# A minibinder for the bS18 alanine N-acetyltransferase

A tryptophan on one of the target's β-strands lies at the centre of this site, with two helices of the starting binder resting against it. The target is the [ribosomal protein bS18]-alanine N-acetyltransferase from Bacillota, and the binder has 66 residues. All structures and binding effects here are computed, not measured.

Target sequence: MQMEDIPFICEIEQEAFTTPWTKGAFENELTNNQFAHYMIMDSGGEVAGYGGMWLIMEEAHVTNIAVRDSFRGRKLGERLMRELMKTAAFLGAIRMTLEVRASNYVAQNLYEKVGFRSVGVRRGYYTDNREDAVIMWADLPKRRKDSLGD

Starting binder: QPPREAFEEIQEIAIKLGKNPNDPEALREIIKELREFLRKYKEKPELYIPKRIAKNLIKYAKKLLQ

Computed backbone of the complex, before any changes:
């Protein structure tokens, strides 16, 4: 992810989330936060999606993952998630965590497909509608020699 | 995705930690800030991820102090 990607990321954020992160928050992640790792999915020269995580010690914490609505149905969400997991494992993480809306069965099924398991529910987690969050964890492979690099 | 305000607060602390990896007094102050973050949000279960991040940042800062 580069600074010039941020306007497109903010568009996807507004599409995907009721409380999108600010432009400044992404700028700080990219320029000042050494724990943060963000990537884009490019499809045909267009930013089709993005994902980010914080890697601290042996754990990766997914901050955001979203695919632009016009690119849904092309398995880009799965590809993006697998790339985040590969990058985390390459950088030394042994586990990854995320939270997801209890009603978002599509995302939960995707996360289970790539190795996440539900470990708990946080009642009233999402402030917009008081929806519960499913907390999920995945174990990561100890080493990946074939990471795509970034 | 963590709530915006708590995320921005933990982000500021994480950036400060990353800028001061070899400064023991800064690291001790950062650990104090992270403990205050955890105390401030003790009764907020919806902040699971930011609190997990704060706990891991404390571990990281303590490792740098060794």
């Amino acid at each position: 992810m580069q600074m010039e990607d941020i306007p497109f990321i903010c568009e996807i954020e507004q599409e995907a989330f009721t409380t999108p992160w600010t432009k400044g928050a992404f700028e700080n992640e990219l320029t000042n936060n050494q724990f943060a790792h963000y990537m884009i999915m490019d499809s045909g020269g267009e930013v089709a999606g993005y994902g980010g995580m914080w890697l601290i010690m042996e754990e990766a914490h997914v901050t955001n993952i979203a695919v632009r609505d016009s690119f849904r149905g092309r398995k880009l969400g799965e590809r993006l998630m697998r790339e985040l997991m590969k990058t985390a494992a390459f950088l030394g993480a042994i586990r990854m965590t995320l939270e997801v809306r209890a009603s978002n069965y599509v995302a939960q099924n995707l996360y289970e497909k790539v190795g996440f398991r539900s470990v708990g529910v946080r009642r009233g987690y999402y402030t917009d509608n008081r929806e519960d969050a499913v907390i999920m964890w995945a174990d990561l492979p100890k080493r990946r020699k074939d990471s795509l690099g970034d | 995705q963590p709530p915006r305000e708590a995320f921005e607060e933990i982000q500021e602390i994480a950036i400060k930690l990353g800028k001061n990896p070899n400064d023991p007094e800064a690291l001790r102050e950062i650990i104090k800030e992270l403990r205050e973050f955890l105390r401030k949000y003790k009764e907020k279960p919806e902040l699971y991820i930011p609190k997990r991040i704060a706990k891991n940042l404390i571990k990281y800062a303590k490792k740098l102090l060794q």

That tryptophan is target W54. Replacements are always in the binder, and each candidate is built on and compared with the current lead, initially the starting binder.

## The N-terminus and the contact helices

As far as predicted binding goes, Q11H with I49V is detrimental. Binder H11 keeps the glutamine's hydrogen bond to target E29 and its contact with W54. The shorter V49 still meets target E99 but loses T97, a possible source of the cost.

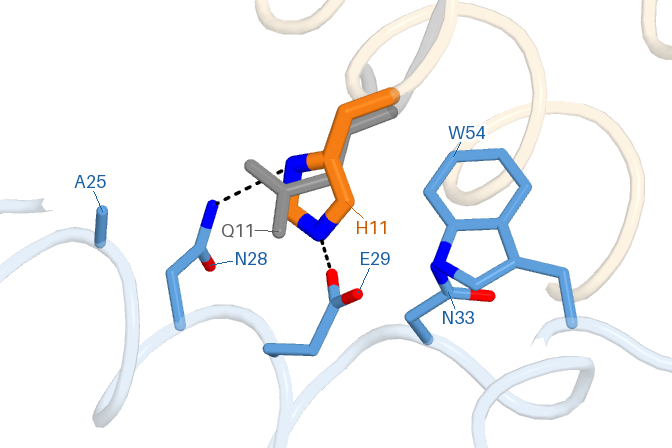
Q11H near target E29 and W54, with the old side chain gray, the new one orange and target residues blue. Throughout, dashed lines are the polar contacts of just the one model drawn; the text goes by what most predictions agree on, which may be fewer bonds.

Q1S with N56M likely makes a tighter binder, and this becomes the current lead. Serine gives up the glutamine's contact with target F17 and backbone hydrogen bond to E99. Methionine trades a hydrogen bond to target E59 for packing along I56, M57 and E59, which may suit this partly nonpolar patch.

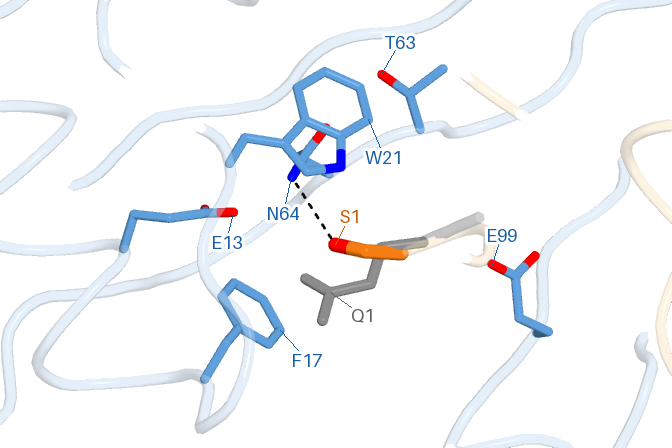
Q1S near target E13, F17 and E99.

The I10M, M56Y variant is predicted to perform on par with the current lead, which stays. Binder M10 still lies on target W54, while Y56 adds hydrogen bonds to target E58, E59 and R95. Exposed polar groups already bond with water, which may explain the lack of net gain.

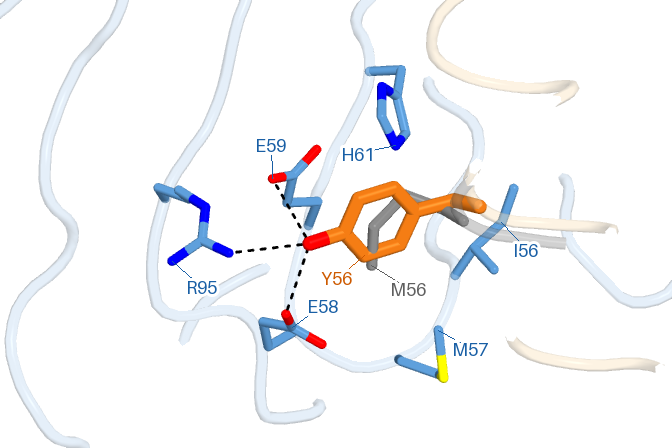
M56Y near target E58, E59 and R95.

For computed binding, P2A, I10Y, I53K and K63E together are strongly detrimental. No reliable bound arrangement emerges. In the lead, binder I10 and I53 both touch target W54, so added bulk and charge there are plausible causes.

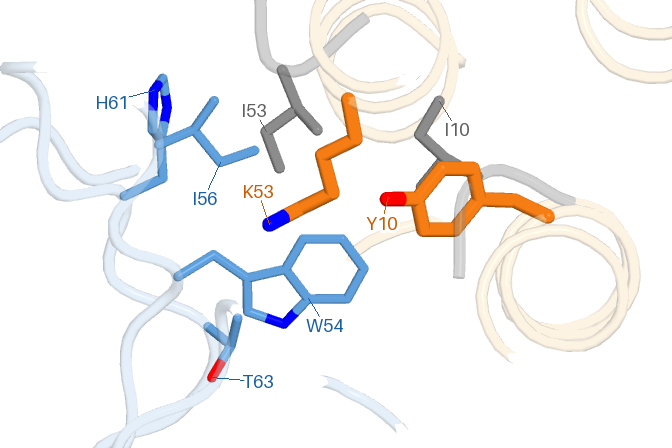
I53K and I10Y near target W54, I56 and H61.

## Helix 1 and its surroundings

P2N with I15Q likely loosens binding. Binder position 2 loses its contact with target T63. Q15 hydrogen-bonds to target N28 and stays against N32, but leaves N33, which the isoleucine also covered.

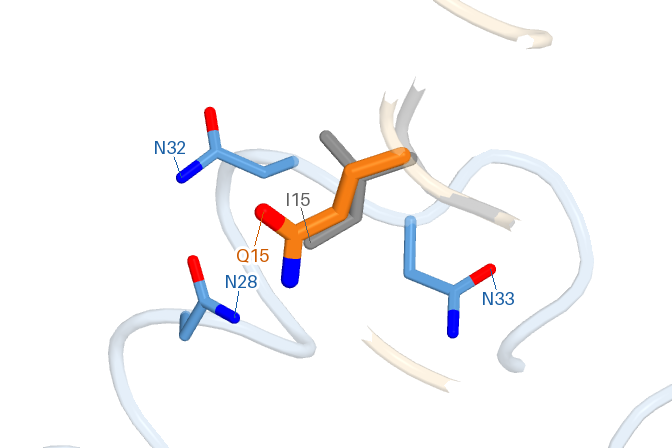
I15Q near target N28, N32 and N33.

The variant with P2R, I10R, A14G and R52D is predicted to perform far worse than the current lead. Binder R10 still reaches target W54, but G14 lacks the methyl that met F35 and W54. D52 loses the salt bridge to target E59, and binder Y48 loses its hold on target I135 and W137.

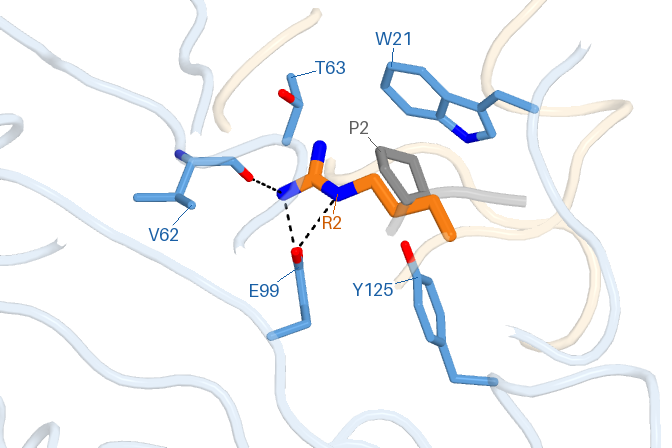
P2R near target W21, T63 and E99.

In modelled binding, A14R with K59A is strongly detrimental. Arginine keeps contact with target F35 and W54, yet binder F7 comes off target W21 and I10 off W54, suggesting that the long side chain displaces the helix. A59 also forfeits a salt bridge to target E58.

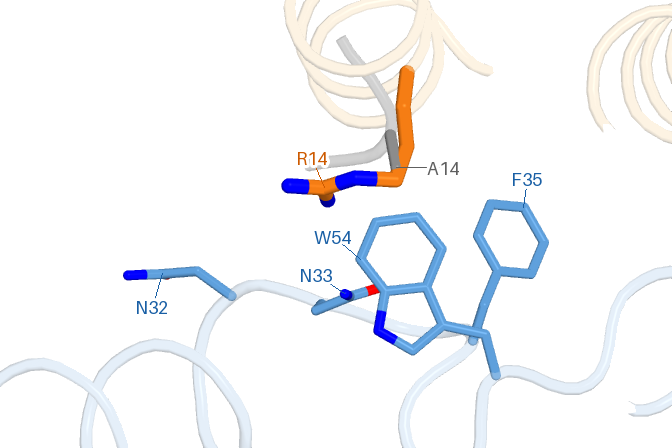
A14R near target N33, F35 and W54.

A14E, I15L, L17F and R52Y together likely make a much looser binder. Binder E14 bonds to target N33 but puts a charge against the F35 and W54 rings. L15 loses target N28, F17 keeps F35, and Y52 offers target E59 only a hydrogen bond in place of a salt bridge.

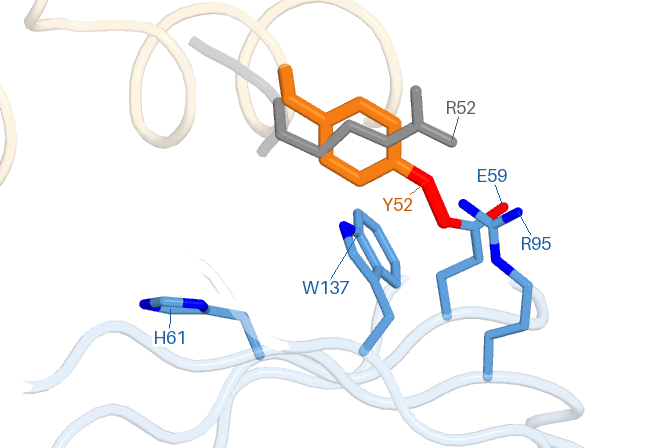
R52Y near target E59, R95 and W137.

The R4Q, I10K variant is computed to perform worse than the current lead. Binder Q4 gains contact with target W21 and a hydrogen bond to T22, though I15 loses target N33. K10 still touches target W54, where its charge may suit the surroundings less than isoleucine does.

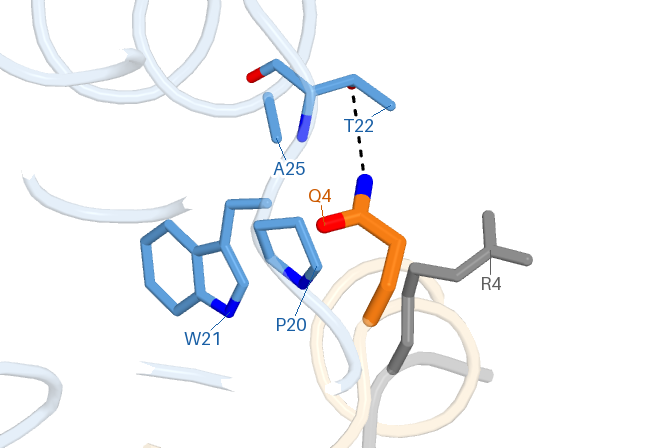
R4Q near target W21 and T22.

## Helix 3 and the nonpolar patch

For predicted binding, M56L with L57M is detrimental. Binder L56 trades target M57 for H61, while the new methionine at 57 keeps target F35 and I56. Both positions remain nonpolar, so shape may matter as well as hydrophobicity.

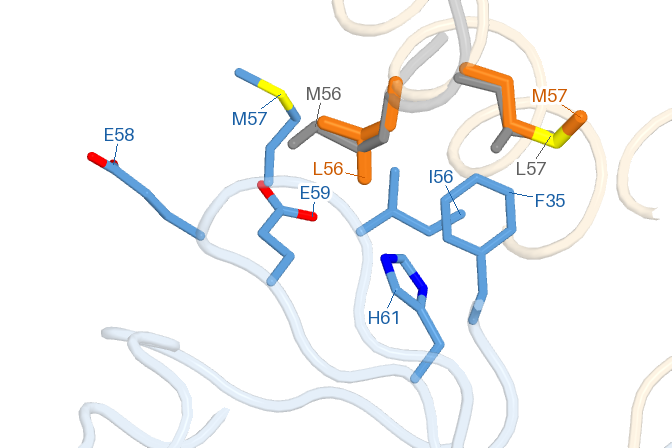
M56L and L57M near target F35, I56, M57 and H61.

F7E with Y60F likely gives a looser binder. Binder F60 preserves the tyrosine's contacts with target F35 and M57. E7 loses all of the phenylalanine's packing against target W21, E29, W54 and T63, making it the likelier cause.

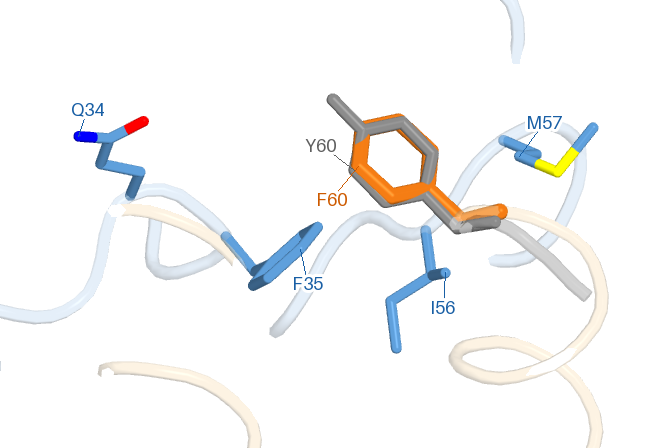
Y60F near target F35 and M57.

The P50L, I53A variant is predicted to outperform the current lead and takes its place. Binder L50 has no lasting target contact. A53 stays on target W54 and swaps packing against H61 for a backbone hydrogen bond, perhaps because a smaller residue lets the helix settle closer. Binder S1 and P2 also gain hydrogen bonds, to target E13 and W21 respectively.

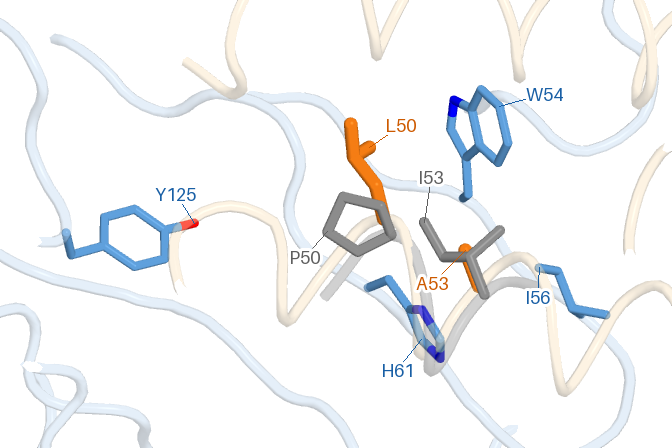
I53A and P50L near target W54, H61 and Y125.

## The polar rim

As far as computed binding goes, Q11E with D23N is detrimental. Binder position 23 stays clear of the target. E11 loses hydrogen bonds to target E29 and the A25 backbone, and its negative charge probably repels E29.

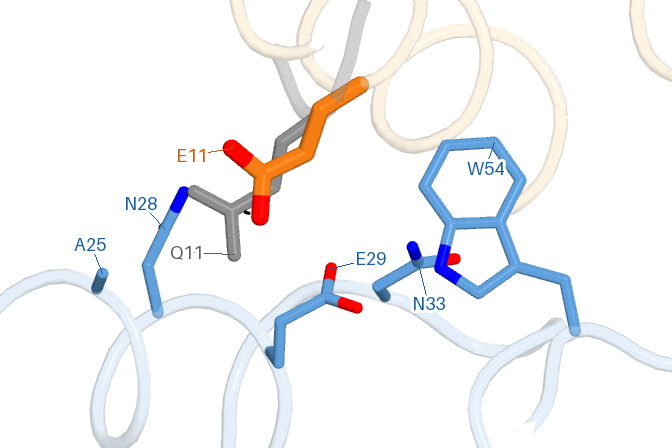
Q11E near target A25, N28 and E29.

S1R, I10W, Q11V and L57A together likely loosen binding. Binder W10 spreads over target F35, W54 and I56, but A57 leaves F35 and only grazes I56. R1 loses the serine's hydrogen bonds to target E13 and N64, and V11 cannot make the glutamine's.

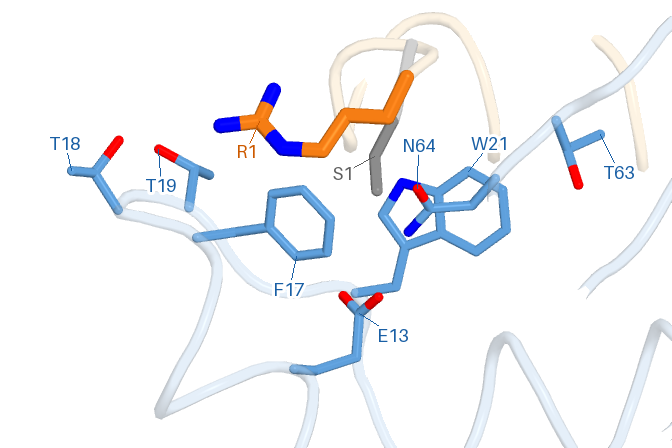
S1R near target E13, F17 and N64.

The variant with A6P, I10V, K19Q and E46D is predicted to perform better and becomes the current lead. Binder V10 keeps target W54, D46 keeps its packing and backbone hydrogen bond with target Y125, and P6 and Q19 make no lasting target contact. Binder A53 now also rests against target H61, but the contacts do little to explain the gain.

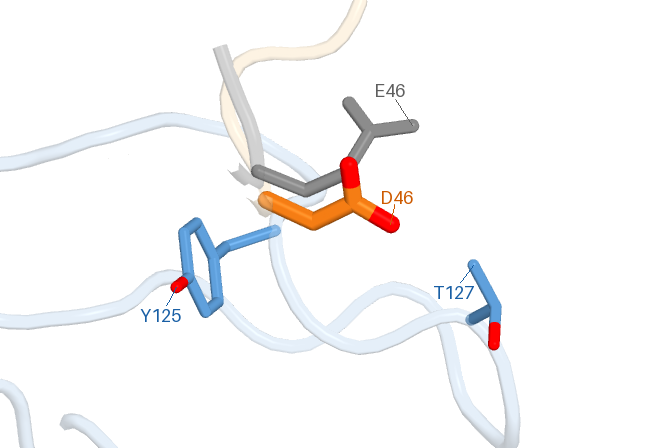
E46D near target Y125 and T127.

## The loop before helix 3 and the central surface

For modelled binding, D46E, Y48Q, I49T and R52F together are detrimental. Binder E46 trades target Y125 for a salt bridge with R130, and Q48 loses the tyrosine's hold on R122, I135 and W137. T49 bonds to target E99 but leaves T97, while F52 keeps W137 without the E59 salt bridge.

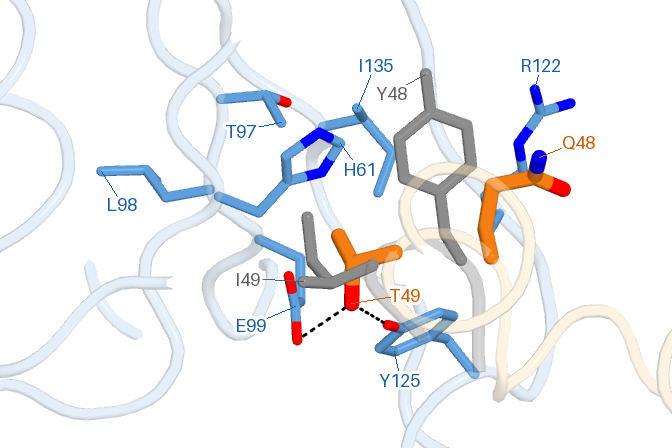
I49T and Y48Q near target T97, E99, R122 and I135.

I49L with L57N likely makes a much looser binder. Binder L49 loses target T97 and the backbone hydrogen bond to E99, while polar N57 loses target F35. Both sites may depend on closely fitted nonpolar side chains.

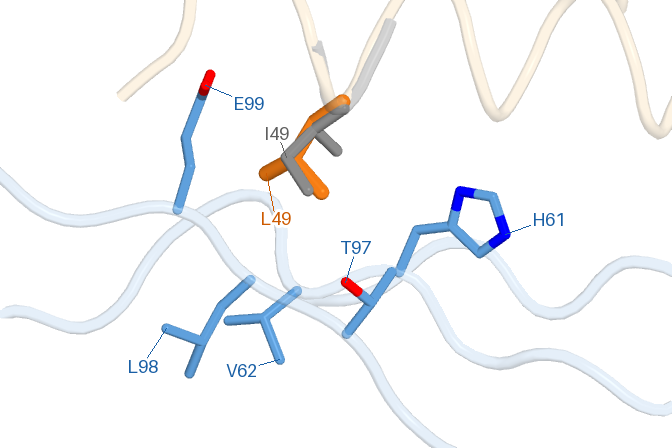
I49L near target T97, L98 and E99.

The variant with P45Q, Y48N, R52K and Y60F is predicted to perform worse than the current lead. Binder Q45 leaves target R122, N48 shifts to E99 and Y125, and F60 keeps its contacts. K52 retains a positive charge yet makes no salt bridge to target E59, suggesting that arginine's reach matters.

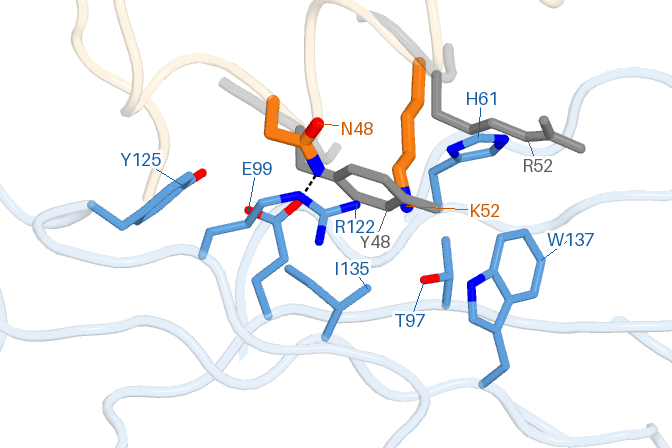
Y48N and R52K near target E99, R122 and W137.

For predicted binding, F7N, A14S, A53E and Y60D together are strongly detrimental. The complex cannot be modelled reliably. All of these put polar groups where the lead touches target W54 or F35, which probably disrupts the nonpolar core.

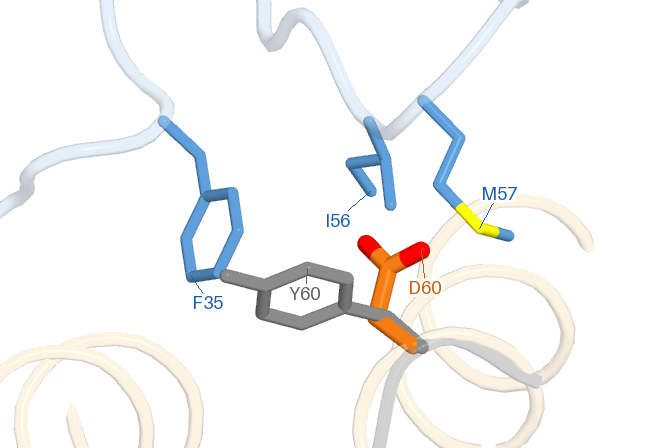
Y60D, laid onto the lead's pose, near target F35, I56 and M57.

## What the target wants

The best design overall carries Q1S, A6P, I10V, K19Q, E46D, P50L, I53A and N56M. Its modelled interface is confident, and it is predicted to bind far better than the starting binder.

Final binder: SPPREPFEEVQEIAIKLGQNPNDPEALREIIKELREFLRKYKEKPDLYILKRAAKMLIKYAKKLLQ

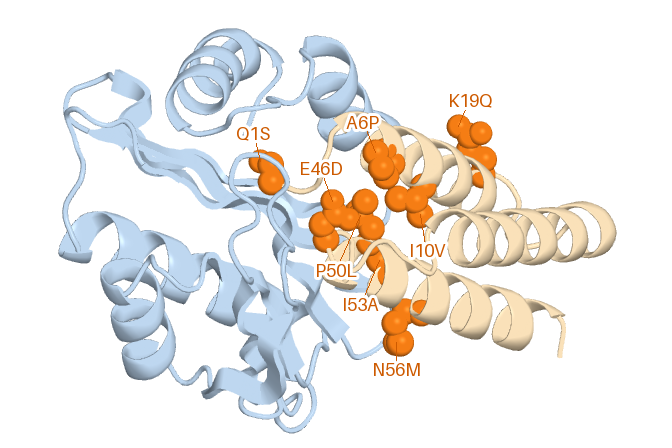
The final complex, with the target pale blue, the binder pale orange and side chains that differ from the start as orange spheres.

Replacements always come in groups here, so preferences at single positions are inferences. The predictions favor a nonpolar core over target W54, F35 and I56: an aromatic ring at binder position 7, a modest aliphatic residue at 10, alanine at 14 and 53, and leucine at 57. Methionine suits 56, with tyrosine apparently tolerated, and a ring at 60 covers target F35 and M57.

Around that core, they favor binder Q11 bonding to target E29, I15 against the asparagines, I49 against T97, Y48 reaching I135 and W137, and R52 pairing with E59. They disfavor charge against target W54, an acid beside target E29, and giving up fitted packing for extra hydrogen bonds.